User: The target is Immunity protein 35 of a polymorphic toxin system, from Oxalobacteraceae.

Target sequence: MMISADAAQAMILQFCEGDTQSPRYVKHAIQCCILSERGDYWIIRANSEAYVVHGRSEHCYVGVNAFLLDVLSGKIETVVSGNRVSHYLQDKYDVRDAAGQAYVLEPAFERSDKAAVVRLRQTLACRLPHALALLSPEHRSWLTGQRRVMQWAQRELMANGVATEVMLRPGPGGALHIPEQIWHWDLLLAELKRLPGLV

Starting nanobody, numbered sequentially: QVQLQESGGGLVQPGGSLRLSCAASGFTFSGYSMRWYRQAPGEEREFVAFISMSGSYTNYADSVKGRFTISRDNGKNTLYLQMNSLKPEDTAVYFCVADDVYDPPSWGQGTQVTVSS

Co-folded model of the target and the binder:
Amino acid sequence: MMISADAAQAMILQFCEGDTQSPRYVKHAIQCCILSERGDYWIIRANSEAYVVHGRSEHCYVGVNAFLLDVLSGKIETVVSGNRVSHYLQDKYDVRDAAGQAYVLEPAFERSDKAAVVRLRQTLACRLPHALALLSPEHRSWLTGQRRVMQWAQRELMANGVATEVMLRPGPGGALHIPEQIWHWDLLLAELKRLPGLV
Amino acid sequence: QVQLQESGGGLVQPGGSLRLSCAASGFTFSGYSMRWYRQAPGEEREFVAFISMSGSYTNYADSVKGRFTISRDNGKNTLYLQMNSLKPEDTAVYFCVADDVYDPPSWGQGTQVTVSS
Repeated sequence: MMISADAAQAMILQFCEGDTQSPRYVKHAIQCCILSERGDYWIIRANSEAYVVHGRSEHCYVGVNAFLLDVLSGKIETVVSGNRVSHYLQDKYDVRDAAGQAYVLEPAFERSDKAAVVRLRQTLACRLPHALALLSPEHRSWLTGQRRVMQWAQRELMANGVATEVMLRPGPGGALHIPEQIWHWDLLLAELKRLPGLV
Repeated sequence: QVQLQESGGGLVQPGGSLRLSCAASGFTFSGYSMRWYRQAPGEEREFVAFISMSGSYTNYADSVKGRFTISRDNGKNTLYLQMNSLKPEDTAVYFCVADDVYDPPSWGQGTQVTVSS
């Protein structure tokens, strides 16, 4: 039985407000309540009534972007203000979709594609034996991490003429884990130069 | 992408009326509480009115209570502000505001209301 929008809002208000008899009680109001794209969460924003209803900006709490309320269980998750709700949800869904597997970035060409091998060598500033090692079964799993990060790395590599593919694998193998803090080409390139096949 | 477009502003004499509209697109309008703000030249933006997601609860700034009515039509994705008994001090650019769950709050471009003889 799915928790109704009204019930979800009441649960979030109670979560934010706590005991109405507390001297620290601050009445809250719902800013938005929408269903997630997959229909499994209520996405709710709430803040002080003074801010939401009366427009008093000095009463706006910071630190929480939104709440996710599971439509079946009523479990509440908090999306902190440094995190976009869209990224939080996508990452959550990607983990669920992976079903225990790892997202891995792999080359999308073979050693027989000589032009691609040249582009790889030039991009990594490495010798031919090292480029060929990165295409071997032992080393072709280059990077692992969140699907969003793998997709970003894929786009950066494509822009530099190196075709790759994001794959699901039973495990990360020898792939180097990279976190979302790797957000610029120079940082990505530095990680790529750490690949075992180059040593 | 959240988009808000205000309309219905204009020049009106003191004591007159205007109805502002805010057309919303790119989001689930019925899932958002909505607000009107206004800004006179050289002033900071001022809260005018609030309406809950269903439209069942409203609140107004003291300066407009009894003269302005906020309403919404969730079937047409439109927010309204009925402004009656207009005064020169109501002269401002009026903005509708929605909090986007995924992004910072979205503001419309505004519609000018001028109350003058």

Advisor: All structures and binding outcomes here come from computer prediction, not measurement.

User: How would F50H, in CDR2, change the binder's engagement with the target?

Advisor: It greatly weakens predicted engagement. The binder's F50 rests against V52 and V53 on a target helix, and with histidine the model finds no reliable binding position. A smaller, more polar ring probably suits these greasy valines poorly. F50 stays.

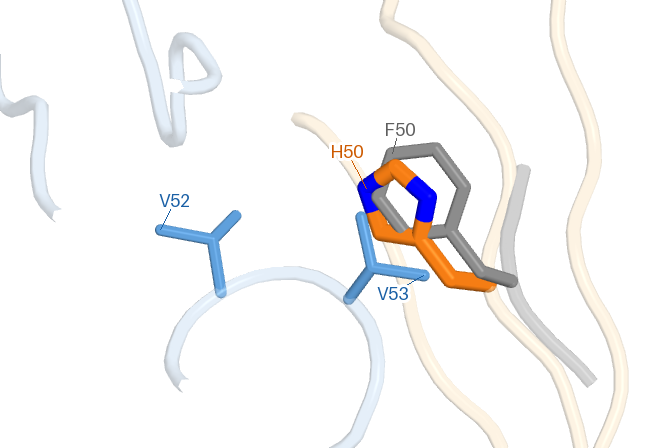
F50H beside target V52 and V53, with the old side chain gray, the new one orange and target residues blue. Throughout, dashed lines are the polar contacts of just the one model drawn; the text follows the consensus of the predictions, so the two can differ.

User: Indicate whether Y102E, in CDR3, raises, lowers, or preserves binding.

Advisor: It raises predicted binding. The tyrosine lies against the target's I43, V85 and S86. Glutamate instead contacts R84 and V85, and hydrogen bonds to the S86 side chain and the backbone of V85 and S86. Backbone NH groups near a helix's start welcome a carboxylate, which may explain the gain, even though the binder's V101 loses contact with target C32. This mutant becomes the best design so far.

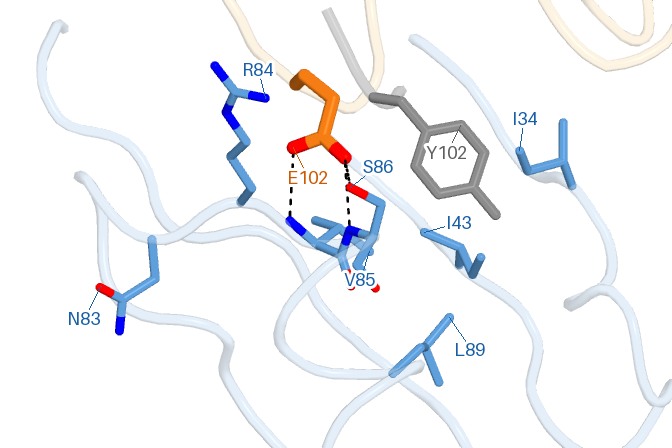
Y102E with target residues including I43, R84, V85 and S86.

User: Tell me plainly whether adding S33T, Y57R and D103E helps or harms binding.

Advisor: It helps, in the prediction. In CDR1, T33 keeps serine's hydrogen bonds to the backbone of target Q31 and adds packing there. In CDR2, R57 preserves tyrosine's contact with target V53 and gains a salt bridge to E49. In CDR3, D103 only grazes target R45, whereas the longer E103 lies against it and forms a salt bridge. The charge pairs are a plausible cause, but no single change can take the credit. All three carry forward.

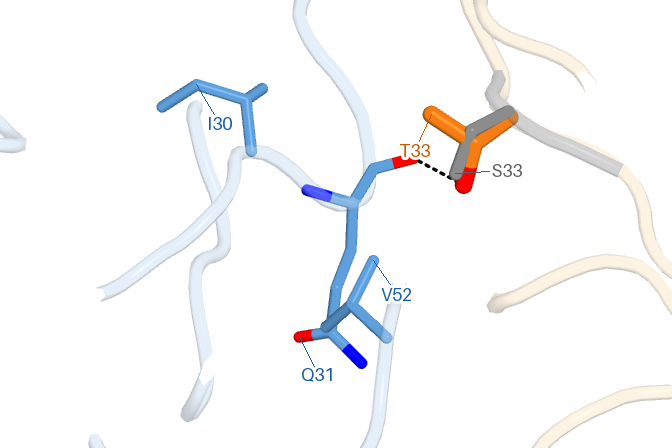
S33T with target I30, Q31 and V52.

User: Can you tell me whether Y32F, T33L and D99L together damage the interface?

Advisor: Yes, predicted binding suffers badly. F32 contacts the target's C32 and I34 just as tyrosine does. L33 retains the backbone pairing with target Q31 and reaches V52, but lacks threonine's hydrogen-bonding hydroxyl. In CDR3, L99 touches Q31 without aspartate's hydrogen bond. Losing two polar contacts to Q31 probably outweighs a new bond from binder R35 to the backbone of target Y51. None of these changes is kept.

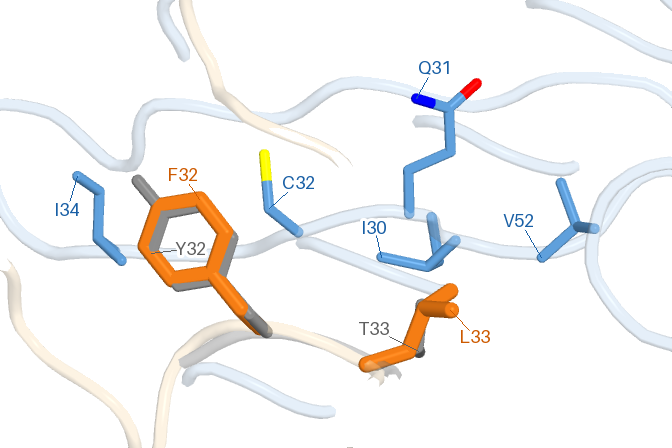
T33L and Y32F with target I30, Q31, C32, I34 and V52.

User: Does D100N, in CDR3, make the binder stickier?

Advisor: No, it is predicted to be about equally sticky. D100 only brushes the target's R45, while N100 hydrogen bonds to it through the binder's backbone. Such a bond needs no particular side chain, and the negative charge seems dispensable here. The best design so far keeps D100.

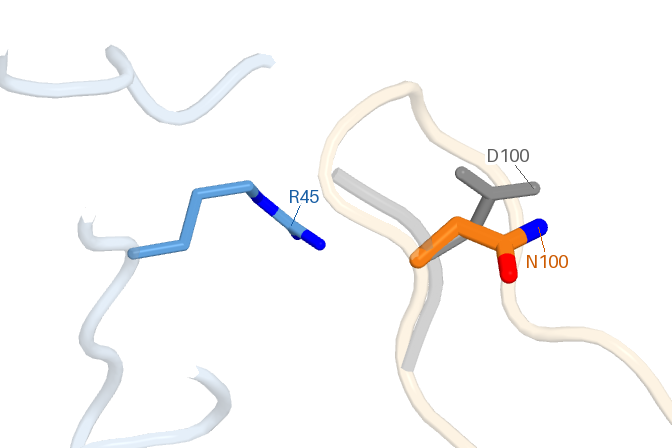
D100N beside target R45.

User: How would F50S, D100N and E103D together change engagement?

Advisor: They sharply weaken modelled engagement. S50 trades phenylalanine's packing against target V52 and V53 for a hydrogen bond to the V53 backbone. N100 hardly meets target R45, and D103 loses the salt bridge to it. The binder's R57 also lets go of target E49 and V53. Since D100N is neutral alone, suspicion falls on the lost ring and salt bridges. The mutant is dropped.

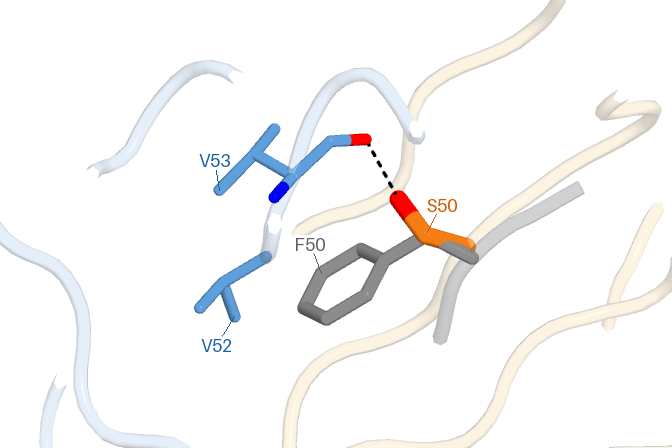
F50S with target V52 and V53.

User: Indicate whether Y32S, D100T and V101Y together raise, lower, or preserve binding.

Advisor: They raise computed binding. S32 gives up tyrosine's packing on target C32 and I34, while binder T28 now contacts I34. T100, like aspartate, sits at the fringe. Y101 keeps valine's contact with target I43 and its backbone bond to R45, and also reaches I34 and V85. Binder D99 loses its hydrogen bond to target Q31, so that bond appears inessential. Better coverage of the hydrophobic patch may help, though the changes aren't separated. This is now the best design so far.

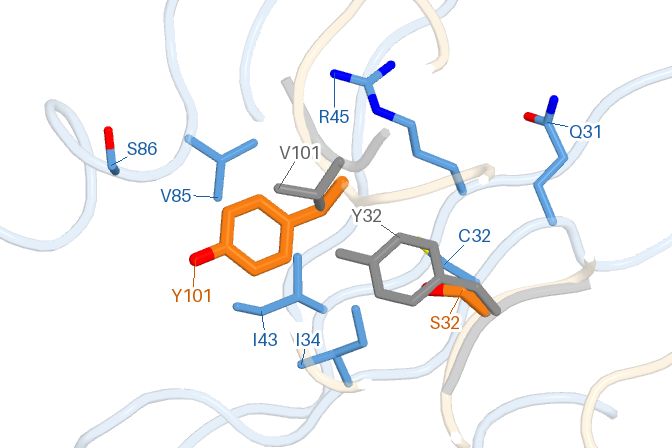
V101Y and Y32S with target residues including C32, I34, I43, R45 and V85.

User: Tell me plainly whether F50D helps or harms binding.

Advisor: It harms predicted binding. The binder shifts to a different pose, where D50 leaves the target's V52 and V53 to touch M167 and hydrogen bond to the L168 backbone. Burying a charge against two valines is costly, which could explain the move. F50 remains.

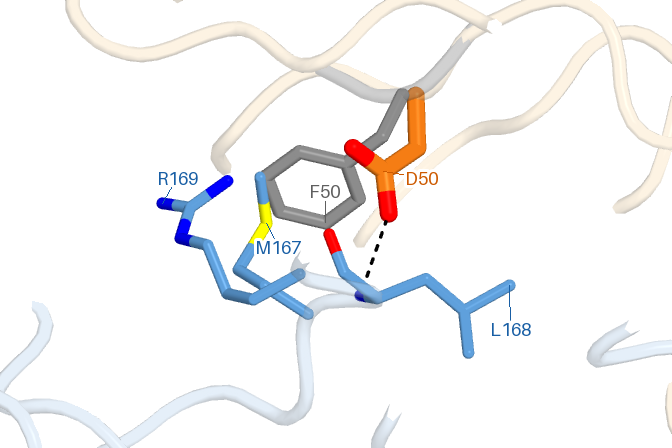
F50D near target M167, L168 and R169, with the earlier binder overlaid on the mutant's pose.

User: Would you be able to tell me whether G31M, F50I and E102S damage the interface?

Advisor: Yes, binding is expected to suffer greatly. The modelled binder adopts another pose, with M31 against target M158, I50 against M167 and L168, and S102 skimming Q151. Gone are the backbone pairing of CDR1's G31 with target C33, F50's contact with the valines, and E102's hydrogen bonds to target V85 and S86. With three anchors altered at once, the blame can't be assigned. All three changes are discarded.

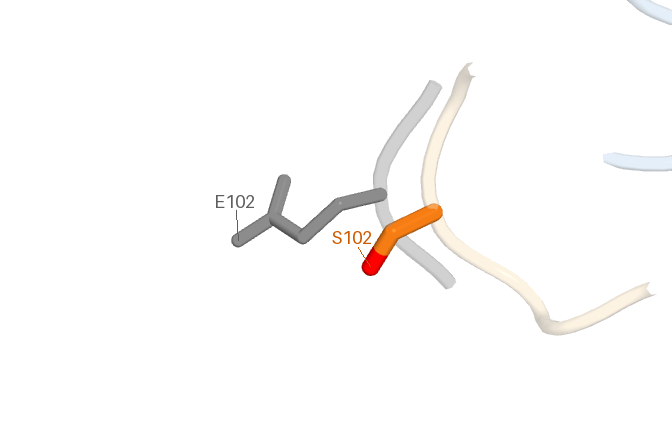
E102S, with the earlier binder overlaid on the mutant's pose and no target residue close enough to draw.

User: Do F50I, R57P and D99E make the binder stickier?

Advisor: No, less sticky, according to the model. I50 still contacts the target's V52 and V53, but P57 has neither arginine's salt bridge to E49 nor its packing on V53. E99 adds hydrogen bonds to target Q31 and Y51, and binder T33 gains one to the I30 backbone. These evidently don't compensate for the loss of R57, or perhaps for isoleucine's poorer fit. The best design so far stands.

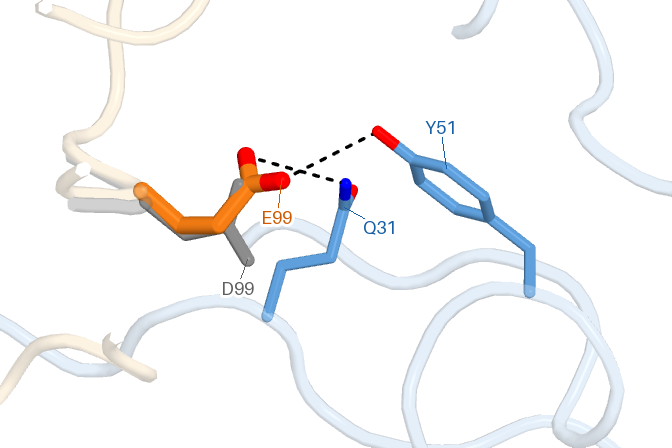
D99E with target Q31 and Y51.

User: How would T33S, Y101V and E103D, all returns to starting residues, change engagement?

Advisor: They leave predicted engagement about unchanged. S33 makes the same bonds to target Q31 as threonine. V101 loses target V85 but holds I34, I43 and the backbone bond to R45. D103 loses a hydrogen bond to target S81, yet here it maintains the R45 salt bridge. The smaller residues seem to preserve what matters, but with no gain they aren't adopted.

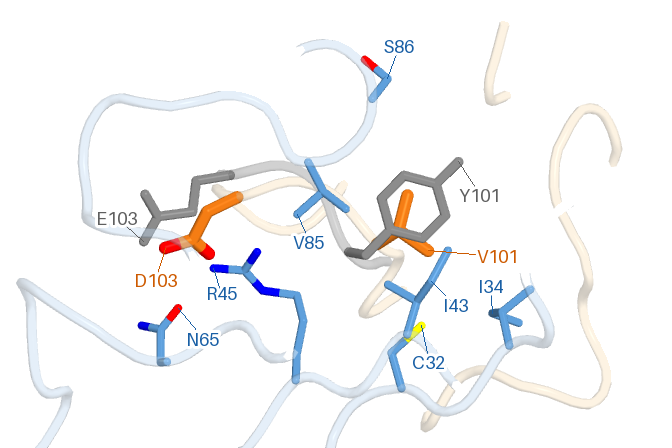
Y101V and E103D with target residues including I34, I43, R45 and V85.

User: Indicate whether R35K, F50L and N59E together raise, lower, or preserve binding.

Advisor: They lower predicted binding substantially. In CDR1, K35 lacks arginine's hydrogen bond to target Y51 and only grazes V52. L50 touches target V53 but no longer V52. In CDR2, E59 still contacts V53 but loses asparagine's hydrogen bonds to its backbone and to target H54. Binder R57 also slips off V53. The hold on this helix apparently loosens at several points, despite a new bond from binder T33 to the target's I30 backbone. Nothing carries forward.

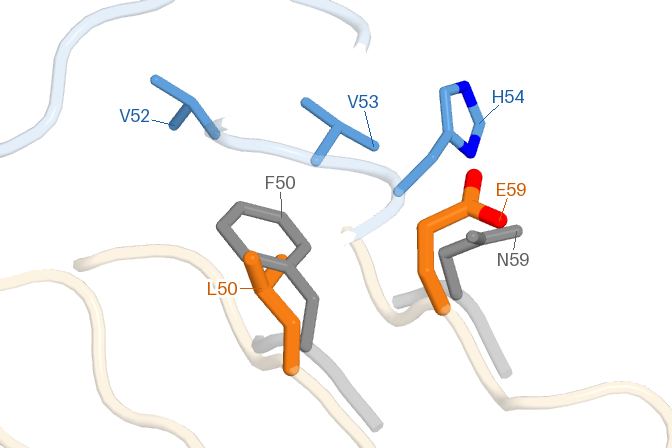
N59E and F50L with target V52, V53 and H54.

User: Tell me plainly whether Y101S helps or harms binding.

Advisor: Neither, really, in the prediction. Serine keeps contact with target I34 but loses I43, V85 and the backbone bond to R45. The contacts don't explain why this costs so little. The result does suggest that the tyrosine ring is not essential, and it cautions against crediting V101Y for the earlier gain. Y101 stays.

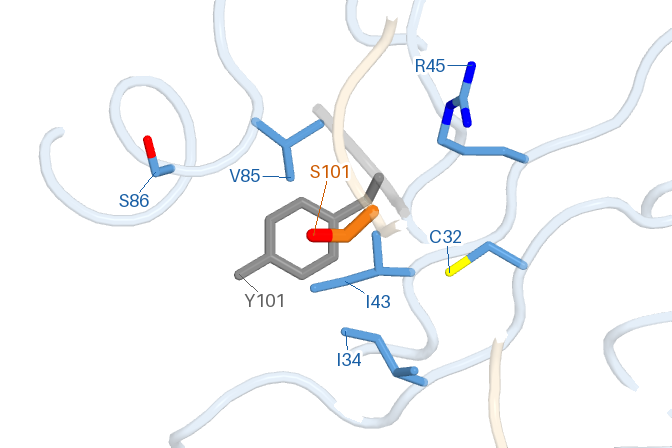
Y101S with target residues including I34, I43, R45 and V85.

User: Can you tell me whether S32D, R35Q and N59L damage the interface?

Advisor: Yes, predicted binding suffers severely. No dependable pose emerges, so there are no new contacts to read. Beforehand, S32 lightly touches the target's Q31, C32 and I34, R35 bonds to Y51, and N59 bonds to V53 and H54. Leucine can't make asparagine's side-chain bonds, glutamine is shorter than arginine, and aspartate brings charge near a hydrophobic patch. Any of these could contribute, and the mutant is set aside.

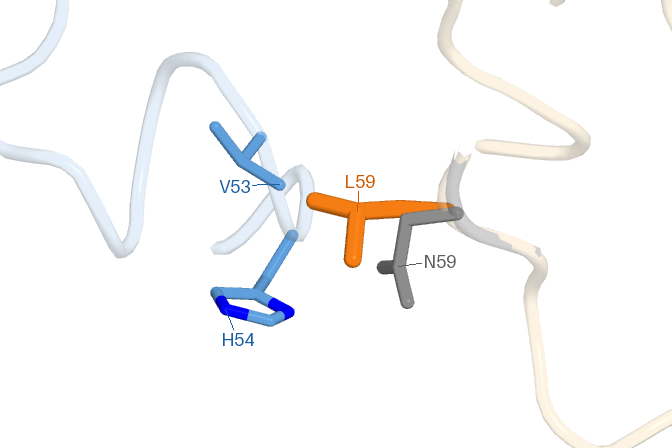
N59L with target V53 and H54, with the mutant overlaid on the earlier design's pose.

User: Does T33Y make the binder stickier?

Advisor: No, it is modelled as less sticky. Y33 keeps the backbone pairing with target Q31 and packs against I30 and Q31, but loses the extra hydrogen bond to the Q31 backbone. Serine and threonine both make that bond, while leucine and tyrosine don't, so a hydroxyl close to the main chain seems more useful than bulk. T33 is retained.

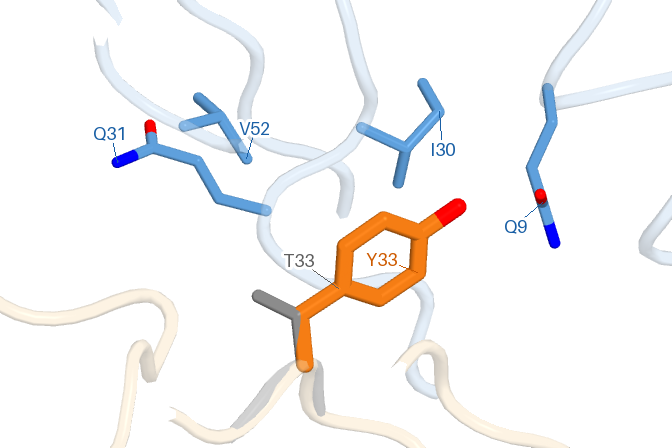
T33Y with target Q9, I30, Q31 and V52.

User: Which design comes out best, and what does this target want from a binder?

Advisor: The best carries Y32S, S33T, Y57R, D100T, V101Y, Y102E and D103E. It is predicted to bind far better than the start, with a confidently modelled interface.

Final sequence: QVQLQESGGGLVQPGGSLRLSCAASGFTFSGSTMRWYRQAPGEEREFVAFISMSGSRTNYADSVKGRFTISRDNGKNTLYLQMNSLKPEDTAVYFCVADTYEEPPSWGQGTQVTVSS

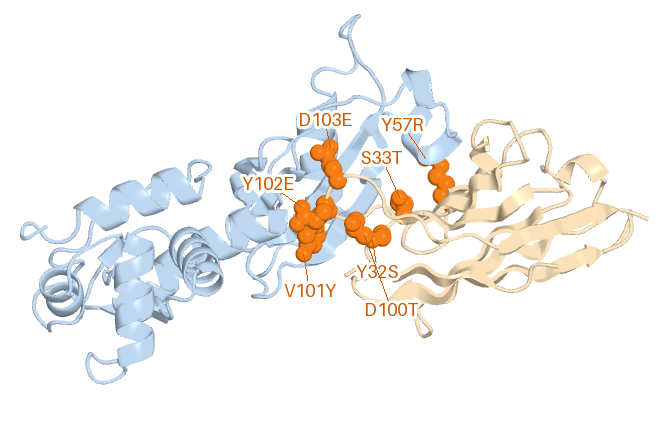
The final complex, with the target pale blue, the binder pale orange and side chains that differ from the start as orange spheres.

At the target's helix, the predictions favor phenylalanine at binder position 50, covering V52 and V53. Every mutant replacing it fares worse, although only histidine and aspartate are tried alone. Around it, they favor R57 opposite target E49, and R35 and N59 as hydrogen-bonding partners for target Y51, V53 and H54, on evidence from combined changes.

Along the target's strand, they favor keeping binder G31 paired with C33, and threonine or serine at position 33 bonding to the Q31 backbone. In CDR3, they favor glutamate at 102 for target V85 and S86, the one gain traced to a single change, and an acidic residue at 103 that reaches target R45. Positions 100 and 101 appear tolerant.

The predictions argue against polar or charged residues at 50, bulky ones at 33, and changes that strip the polar contacts around the target's helix.